Student: The target is a MarR family DNA-binding transcriptional regulator from Ferrimonas.

Target sequence: MTASKPLVELQQFLPYRMASTASHISQGLAQVYGQAPFSLALAEWRILAQLARSGEANAKVIAQLTDMDKTKVSRGVKTLEAKGLLHKRQDSQDNRATNLSLNQQGWQLYRDLAPLALAWESSLLSALTDAERQALFQILDKLDRQLERPVLID

Starting minibinder: MTPEQREELRKARDEYAEAAEAAGDDDDAAIKIFDYFFDEVLGIAEDDRPLIARYGSQRSDRADESGMDDAQLFIDLMDALLAQ

In silico complex, binder last:
Amino acid sequence: MTASKPLVELQQFLPYRMASTASHISQGLAQVYGQAPFSLALAEWRILAQLARSGEANAKVIAQLTDMDKTKVSRGVKTLEAKGLLHKRQDSQDNRATNLSLNQQGWQLYRDLAPLALAWESSLLSALTDAERQALFQILDKLDRQLERPVLID
Amino acid sequence: MTPEQREELRKARDEYAEAAEAAGDDDDAAIKIFDYFFDEVLGIAEDDRPLIARYGSQRSDRADESGMDDAQLFIDLMDALLAQ
């Protein structure tokens, strides 16, 4: 009797497969931002990229937009400050809130790094047809929307 | 670092360790304490700023992999500076 056991085959179970592939992608991208001349940690790369998109933000907003722990954002901001890459401006309405943006060196580093990160992504995606690339992001959008829906089990 | 700067760093390191332990799981307090002491260390060890930045990045990546406590990460940085 080979009764069906509830076995989870990790490479055919989406949560584990997605996590594994995401980890390999992150390790690959880290070779772009993590080596000289950029020498950034993951948190620093995310903060830098977010500030380039937002222009200016405080640490709380950065944590929300990057989905990072507040203490990791705080540490990353301080390291980026020590690297001389950030401009700080005191918020006029909340004197405890510091608004962060990239200074001239931070922008130069981002402008040098971003094309390399995009080139790395293009190399990864070169295994896919244009149709597969479009379908991939559509599938991810659908899954994200499904995860936001309430459970309708009763 | 001069001997005076080294003694100042040792004192800041011990004070941070005590304050961080007292903050416990209060993330807002922990962030304010870290922010204050990090600026102190940058002021004390001005000539080591590039090293502080590089070591902080390297320790940050290691902490993510190992789940190391954030307070211990900063203590380890200060201990590495003192060991020079």
């Amino acid at each position: 009797m080979t009764a069906s056991k509830p076995l989870v085959e990790l490479q055919q179970f989406l949560p584990y497969r997605m996590a594994s592939t995401a980890s390999h992608i992150s390790q690959g991208l880290a070779q772009v931002y993590g080596q000289a001349p950029f020498s950034l940690a993951l948190a620093e790369w995310r903060i830098l990229a977010q500030l380039a998109r937002s222009g200016e933000a405080n640490a709380k907003v950065i944590a929300q937009l990057t989905d990072m722990d507040k203490t990791k954002v705080s540490r990353g901001v301080k390291t980026l400050e020590a690297k001389g890459l950030l401009h700080k401006r005191q918020d006029s309405q909340d004197n405890r809130a510091t608004n962060l943006s990239l200074n001239q060196q931070g922008w130069q580093l981002y402008r040098d790094l971003a094309p390399l990160a995009l080139a790395w992504e293009s190399s990864l995606l070169s295994a896919l047809t244009d149709a597969e690339r479009q379908a991939l992001f559509q599938i991810l959008d659908k899954l994200d929307r499904q995860l936001e829906r309430p459970v309708l089990i009763d | 670092m001069t001997p005076e700067q080294r003694e100042e760093l040792r004192k800041a390191r011990d004070e941070y360790a005590e304050a961080a332990e007292a903050a416990g799981d209060d993330d807002d307090a922990a962030i304010k304490i870290f922010d204050y002491f990090f600026d102190e260390v940058l002021g004390i060890a001005e000539d080591d700023r590039p090293l502080i930045a590089r070591y902080g990045s390297q320790r940050s990546d290691r902490a993510d992999e190992s789940g190391m406590d954030d307070a211990q990460l900063f203590i380890d940085l200060m201990d590495a500076l003192l060991a020079q």

All structures and changes in binding here are predictions, not measurements.

Does glutamate in place of the binder's Asp35 strengthen its hold on the target?

Tutor: Yes, predicted binding is much stronger. Asp35, in helix 2, rests against the target's Lys78. Glutamate keeps that contact and adds a hydrogen bond to the target's Ser74. Its extra methylene probably lets the same negative charge reach its partners more comfortably. This mutant becomes the incumbent, the design that edits are made on and judged against.

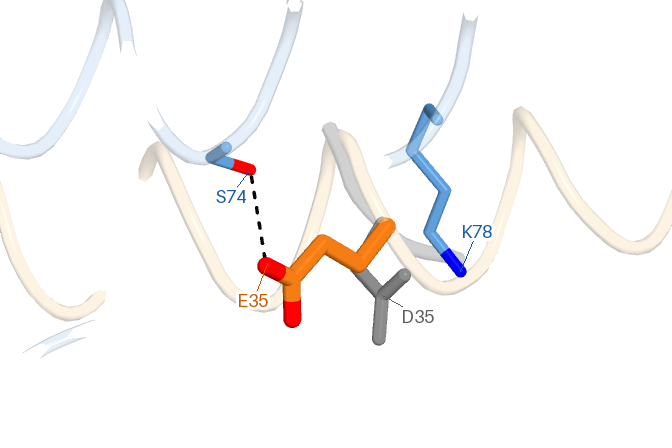
Glutamate in place of Asp35 beside Ser74 and Lys78, with the old side chain gray, the new one orange and target residues blue. Here and below, any dashes link polar atoms that lie close in one sampled model; the text goes by what most predictions agree on, which may be fewer bonds.

Student: Does glutamine in place of Asp28 reduce how well the binder holds on?

Tutor: Yes, the predicted hold is greatly reduced. Asp28, in helix 2, forms a salt bridge with the target's Lys70, whereas the mutant cannot be placed reliably on the target. Glutamine can hydrogen-bond but is neutral, which suggests that the charge matters.

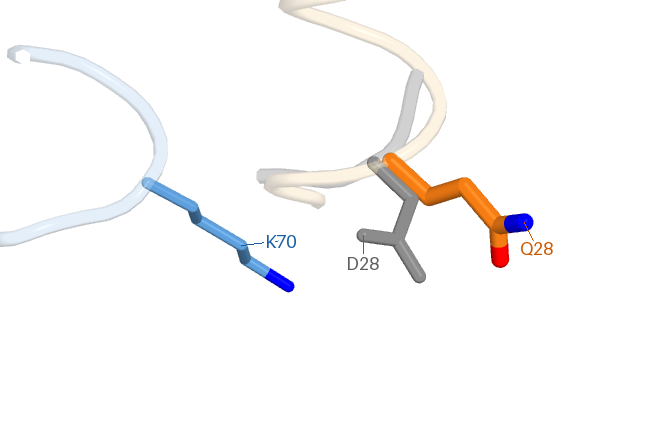
Glutamine in place of Asp28, overlaid on the incumbent's pose near the target's Lys70.

Student: How do you rate aspartate in place of Glu35, together with methionine in place of Ala63?

Tutor: Very harmful to binding, the predictions say. Ala63, in helix 3, has a backbone hydrogen bond with the target's Lys72; methionine packs against that lysine instead. The binder's Asp70 also loses its hydrogen bond to the target's Thr71. Undoing the earlier gain probably contributes, though Asp35 here keeps contact with the target's Lys78 and the bond to Ser74, so that bond alone cannot explain glutamate's advantage.

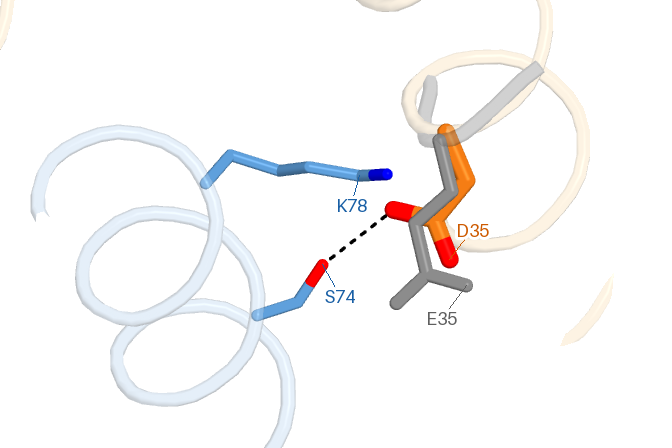
Aspartate in place of Glu35, with the target's Ser74 and Lys78.

Student: Asparagine in place of Asp70 would impair recognition of the target. True?

Tutor: True, predicted recognition is severely impaired. From helix 4, Asp70 hydrogen-bonds to the target's Thr71 and forms a salt bridge with its Arg75. With asparagine, no dependable binding arrangement emerges. The two side chains are nearly the same shape, so the missing charge is the likely cause.

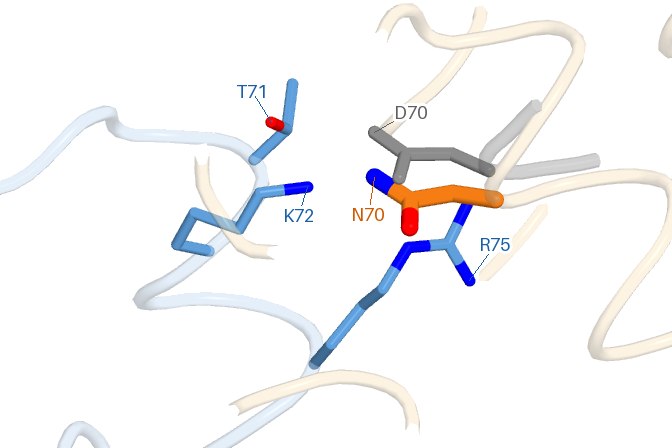
Asparagine in place of Asp70, overlaid on the incumbent's pose by the target's Thr71, Lys72 and Arg75.

Student: I'm curious whether glutamine in place of both Phe38 and Gly56 leaves the target bound more firmly than the incumbent does.

Tutor: No, far less firmly, as modelled. Phe38, in helix 2, lies against the target's Lys78 and Ala82, while Gly56, in helix 3, grazes its Glu44 and Thr79. The mutant's placement is uncertain. Lost aromatic packing, crowding where glycine sat, or both could be responsible.

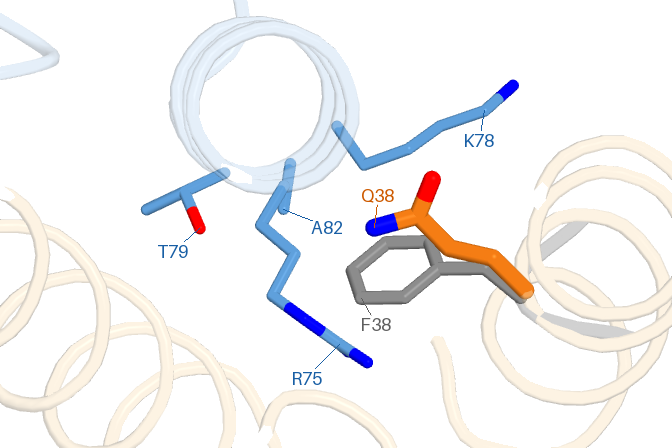
Glutamine in place of Phe38, overlaid on the incumbent's pose with the target's Arg75, Lys78, Thr79 and Ala82.

Student: Would tryptophan in place of Asp64 be a gain or a loss for binding?

Tutor: A large predicted loss. In the incumbent, Asp64 of helix 3 only brushes the target's Lys72. Tryptophan spreads over the target's Leu42, Arg46, Met68 and Lys72, so the amount of contact doesn't explain the result. Perhaps a small acid suits the neighborhood of lysine and arginine better than a bulky ring.

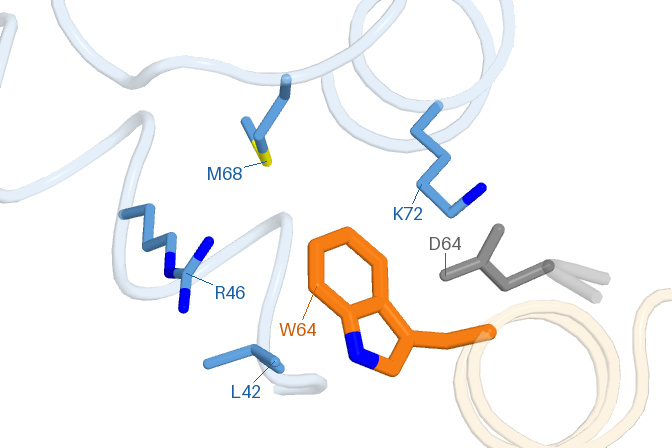
Tryptophan in place of Asp64, among the target's Leu42, Arg46, Met68 and Lys72.

Student: Do asparagine in place of Ile31 and tryptophan in place of Phe34 strengthen the hold?

Tutor: No, predicted binding gets much weaker. Both sit in helix 2. Ile31 packs against the target's Lys70 and Thr71; asparagine keeps Thr71, loses Lys70 and hydrogen-bonds to the target's Arg75. Tryptophan, like Phe34, lies against Arg75 and Lys78. Meanwhile the binder's Arg59 comes near Arg75, a likely repulsion, and the binder's Asp70 loses its bond to Thr71. Neither edit can be blamed alone.

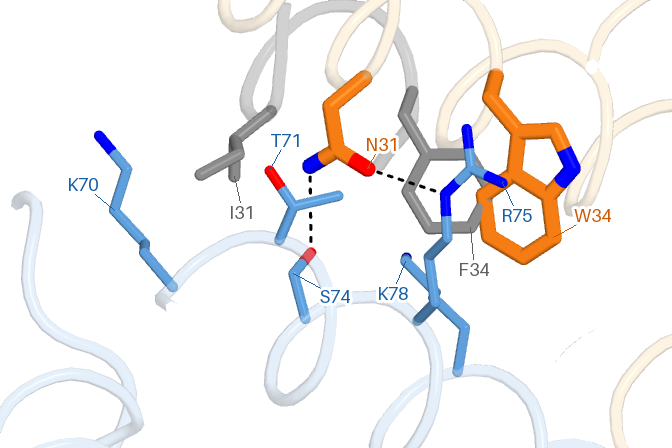
Asparagine in place of Ile31 and tryptophan in place of Phe34, with the target's Lys70, Thr71, Ser74, Arg75 and Lys78.

Student: Does aspartate in place of the binder's Leu42 reduce its hold?

Tutor: Yes, the computed hold drops sharply. This helix 2 leucine makes only glancing contact with the target's Ala82, yet the mutant has no convincing docked position. So light a contact hardly explains that. A charge here may disturb the binder's own packing.

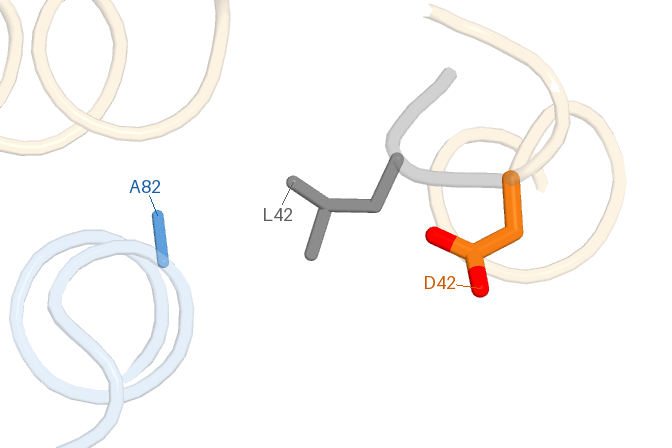
Aspartate in place of the binder's Leu42, overlaid on the incumbent's pose near the target's Ala82.

Student: Rate aspartate in place of Phe34, combined with glutamine in place of Arg49.

Tutor: Very harmful to predicted binding. Phe34 lies along the target's Arg75 and Lys78. Arg49, in helix 3, hydrogen-bonds to the backbone of the target's Glu81 and Ala82 and rests on that alanine. The mutant's complex is too uncertain to read. Both new side chains are smaller, and either could forfeit useful contacts.

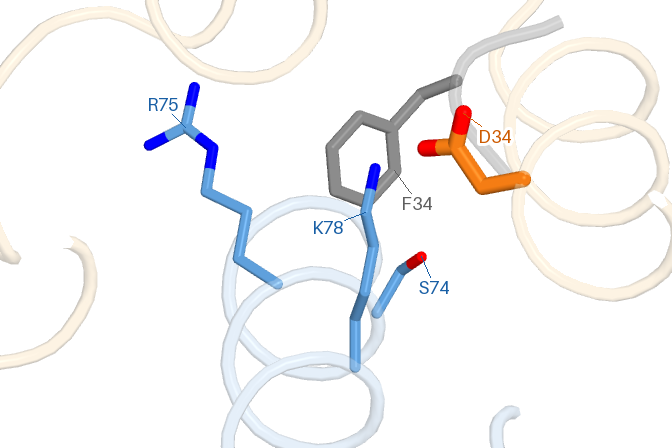
Aspartate in place of Phe34, with the target's Ser74, Arg75 and Lys78.

Student: Leucine in place of Ala53, with histidine in place of Asp70, would impair recognition. True?

Tutor: True, modelled recognition suffers badly, and the binder sits differently. Ala53, in helix 3, nestles against the target's Ala82 and Lys83; leucine instead meets its Ala30 and Gly34. Histidine finds no lasting partner to replace the target's Thr71 and Arg75. Added bulk, lost charge or both may dislodge the binder.

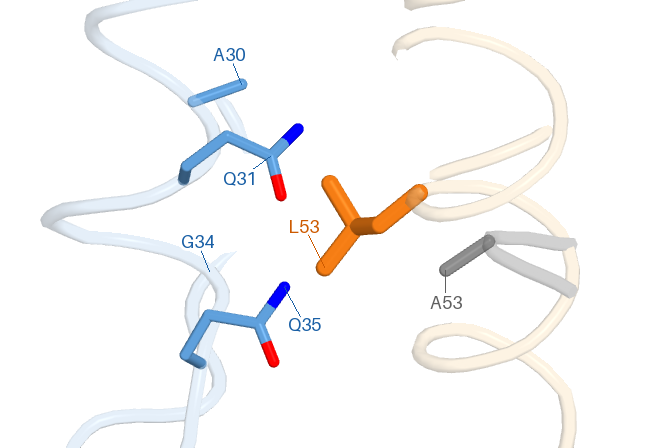
Leucine in place of Ala53, with the incumbent overlaid on the new pose by the target's Ala30, Gln31, Gly34 and Gln35.

Student: I wonder whether threonine in place of Asp39 leaves the target more firmly bound.

Tutor: No, it is expected to be far less firmly bound. Asp39, in helix 2, pairs with the target's Lys78 but also sits near its negative Glu81. With threonine, the docking becomes unreliable. The salt bridge seems to be worth more than relief from that repulsion.

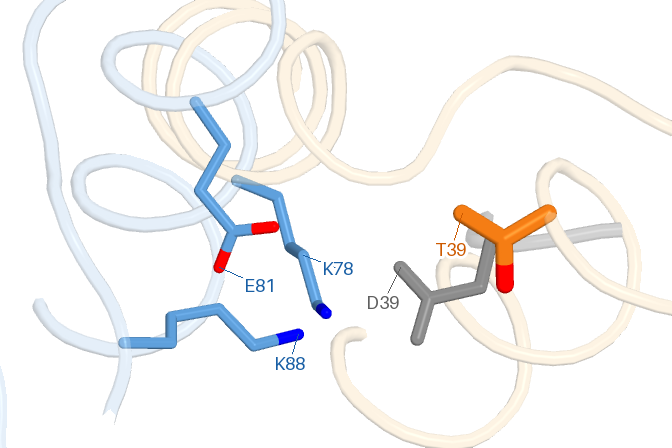
Threonine in place of Asp39, overlaid on the incumbent's pose with the target's Lys78, Glu81 and Lys88.

Student: Would leucine in place of Asp70 be a gain or a loss?

Tutor: A heavy loss in predicted binding, with no well-defined complex. Leucine branches as aspartate does but is nonpolar, so it can supply neither the hydrogen bond to the target's Thr71 nor the salt bridge to its Arg75.

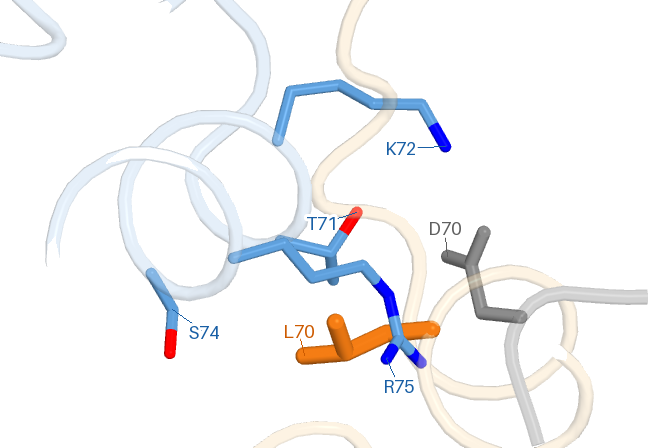
Leucine in place of Asp70, overlaid on the incumbent's pose by the target's Thr71, Lys72, Ser74 and Arg75.

Student: Does alanine in place of Phe34 strengthen binding?

Tutor: No, computed binding gets far weaker, and the binder's position is left in doubt. The target's Arg75 and Lys78 have long hydrocarbon stems beneath their charged tips. A phenyl ring can cover these, whereas a methyl group probably falls short. This single edit shows that Phe34 matters by itself.

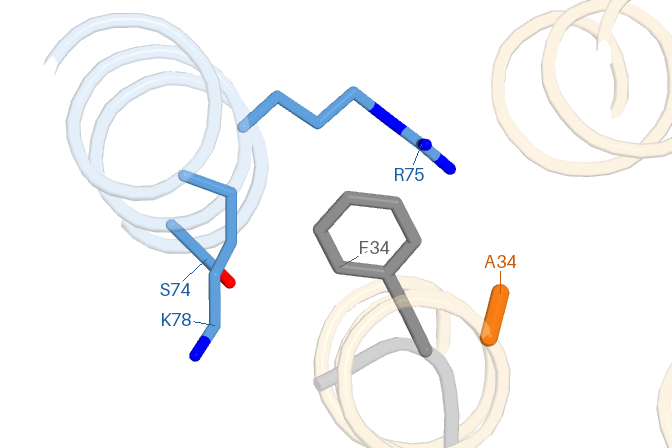
Alanine in place of Phe34, overlaid on the incumbent's pose with the target's Ser74, Arg75 and Lys78.

Student: Does tryptophan in place of Asp70 reduce the hold?

Tutor: Yes, the predicted hold is much reduced. Aspartate's links to the target's Thr71 and Arg75 give way to an unresolved complex. Aromatic rings can stack on arginine, but here that apparently cannot substitute for a compact negative charge.

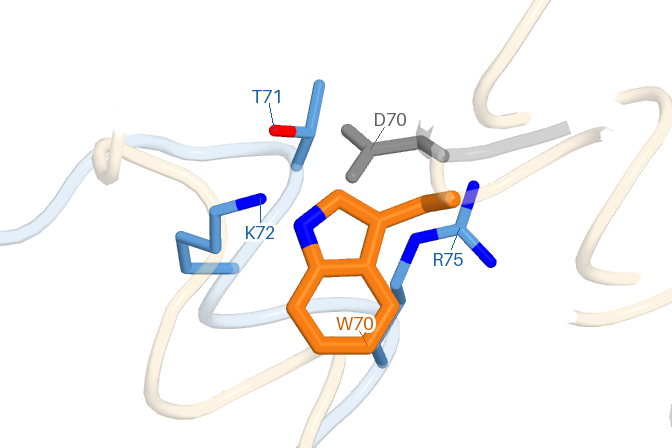
Tryptophan in place of Asp70, overlaid on the incumbent's pose by the target's Thr71, Lys72 and Arg75.

Student: How would you rate asparagine in place of Gly56?

Tutor: Most likely very harmful, going by the prediction. Glycine only skims the target's Glu44 and Thr79, while asparagine packs against its Arg75 and hydrogen-bonds to Thr79. Those contacts look helpful and don't explain the loss. Possibly having no side chain lets helix 3 sit more snugly.

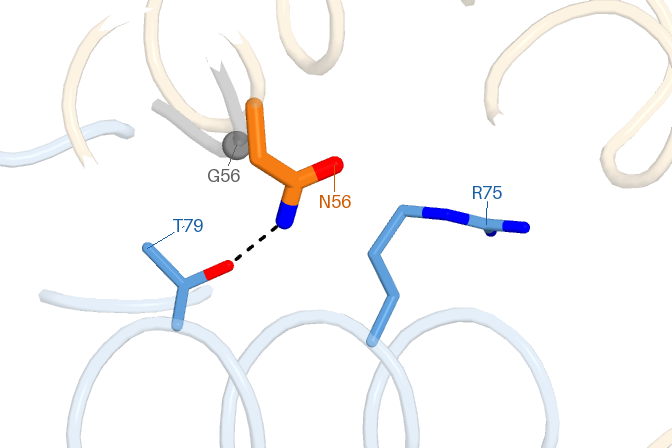
Asparagine in place of Gly56, with the target's Arg75 and Thr79.

Student: Serine in place of Asp28, with leucine in place of Ile31, would impair recognition. True?

Tutor: True, it is predicted to be greatly impaired. The incumbent has Asp28 paired with the target's Lys70, and Ile31 against that lysine and Thr71; the mutant yields no trustworthy placement. Lost charge would fit the earlier glutamine result at Asp28, but leucine's different branching may also count.

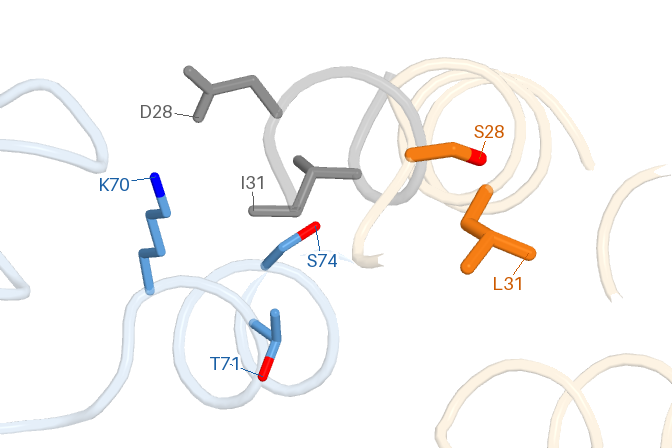
Serine in place of Asp28 and leucine in place of Ile31, overlaid on the incumbent's pose with the target's Lys70, Thr71 and Ser74.

Student: I'm curious whether valine in place of Ala12, with serine in place of Ala45, leaves the target bound more firmly.

Tutor: Yes, more firmly in the prediction, and this mutant becomes the incumbent. Position 12 is in helix 1 and position 45 in a loop. Neither keeps contact with the target before or after, so contacts don't explain the gain. Either edit might act through the binder's own fold.

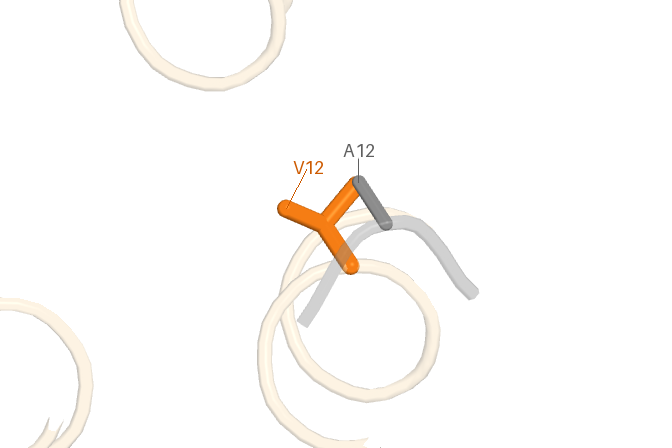
Valine in place of Ala12, with no target residue close enough to draw.

Student: Which design is best overall?

Tutor: This incumbent, which carries Val12, Glu35 and Ser45. It is predicted to bind far better than the starting design, and its interface is modelled with confidence.

Its sequence: MTPEQREELRKVRDEYAEAAEAAGDDDDAAIKIFEYFFDEVLGISEDDRPLIARYGSQRSDRADESGMDDAQLFIDLMDALLAQ

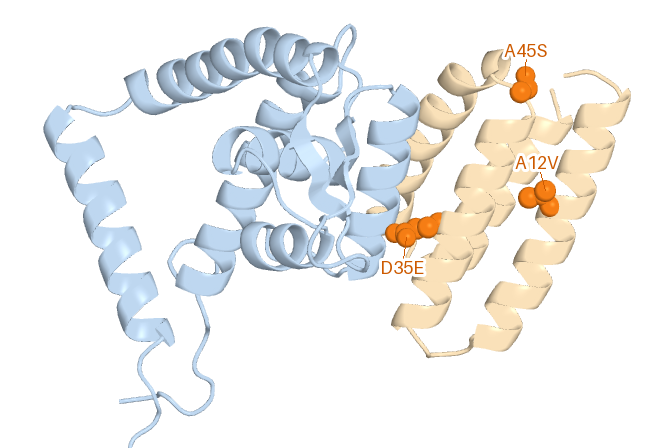
The whole final complex, with the target pale blue, the binder pale orange, and the changed side chains Val12, Glu35 and Ser45 as orange spheres.

Student: What does this target want from a binder?

Tutor: The predictions favor acids facing its positively charged helix: Asp28 for the target's Lys70, Asp70 for Thr71 and Arg75, Asp39 for Lys78, and Asp64 for Lys72, a salt bridge in the final model. At binder position 35, beside the target's Ser74 and Lys78, they prefer glutamate to aspartate.

They also favor nonpolar packing along that helix, most clearly from the binder's Phe34. Its Ile31, Phe38 and Ala53 pack too, and its Arg49 reaches the target's backbone, but these change only in paired edits, so their separate worth is uncertain. The binder's Ser57 and Asp61 add hydrogen bonds that remain untested.

They disfavor neutralizing those acids, shrinking Phe34, putting an acid at the binder's Leu42, or adding bulk at its Gly56 or Asp64, even when that bulk makes new contacts.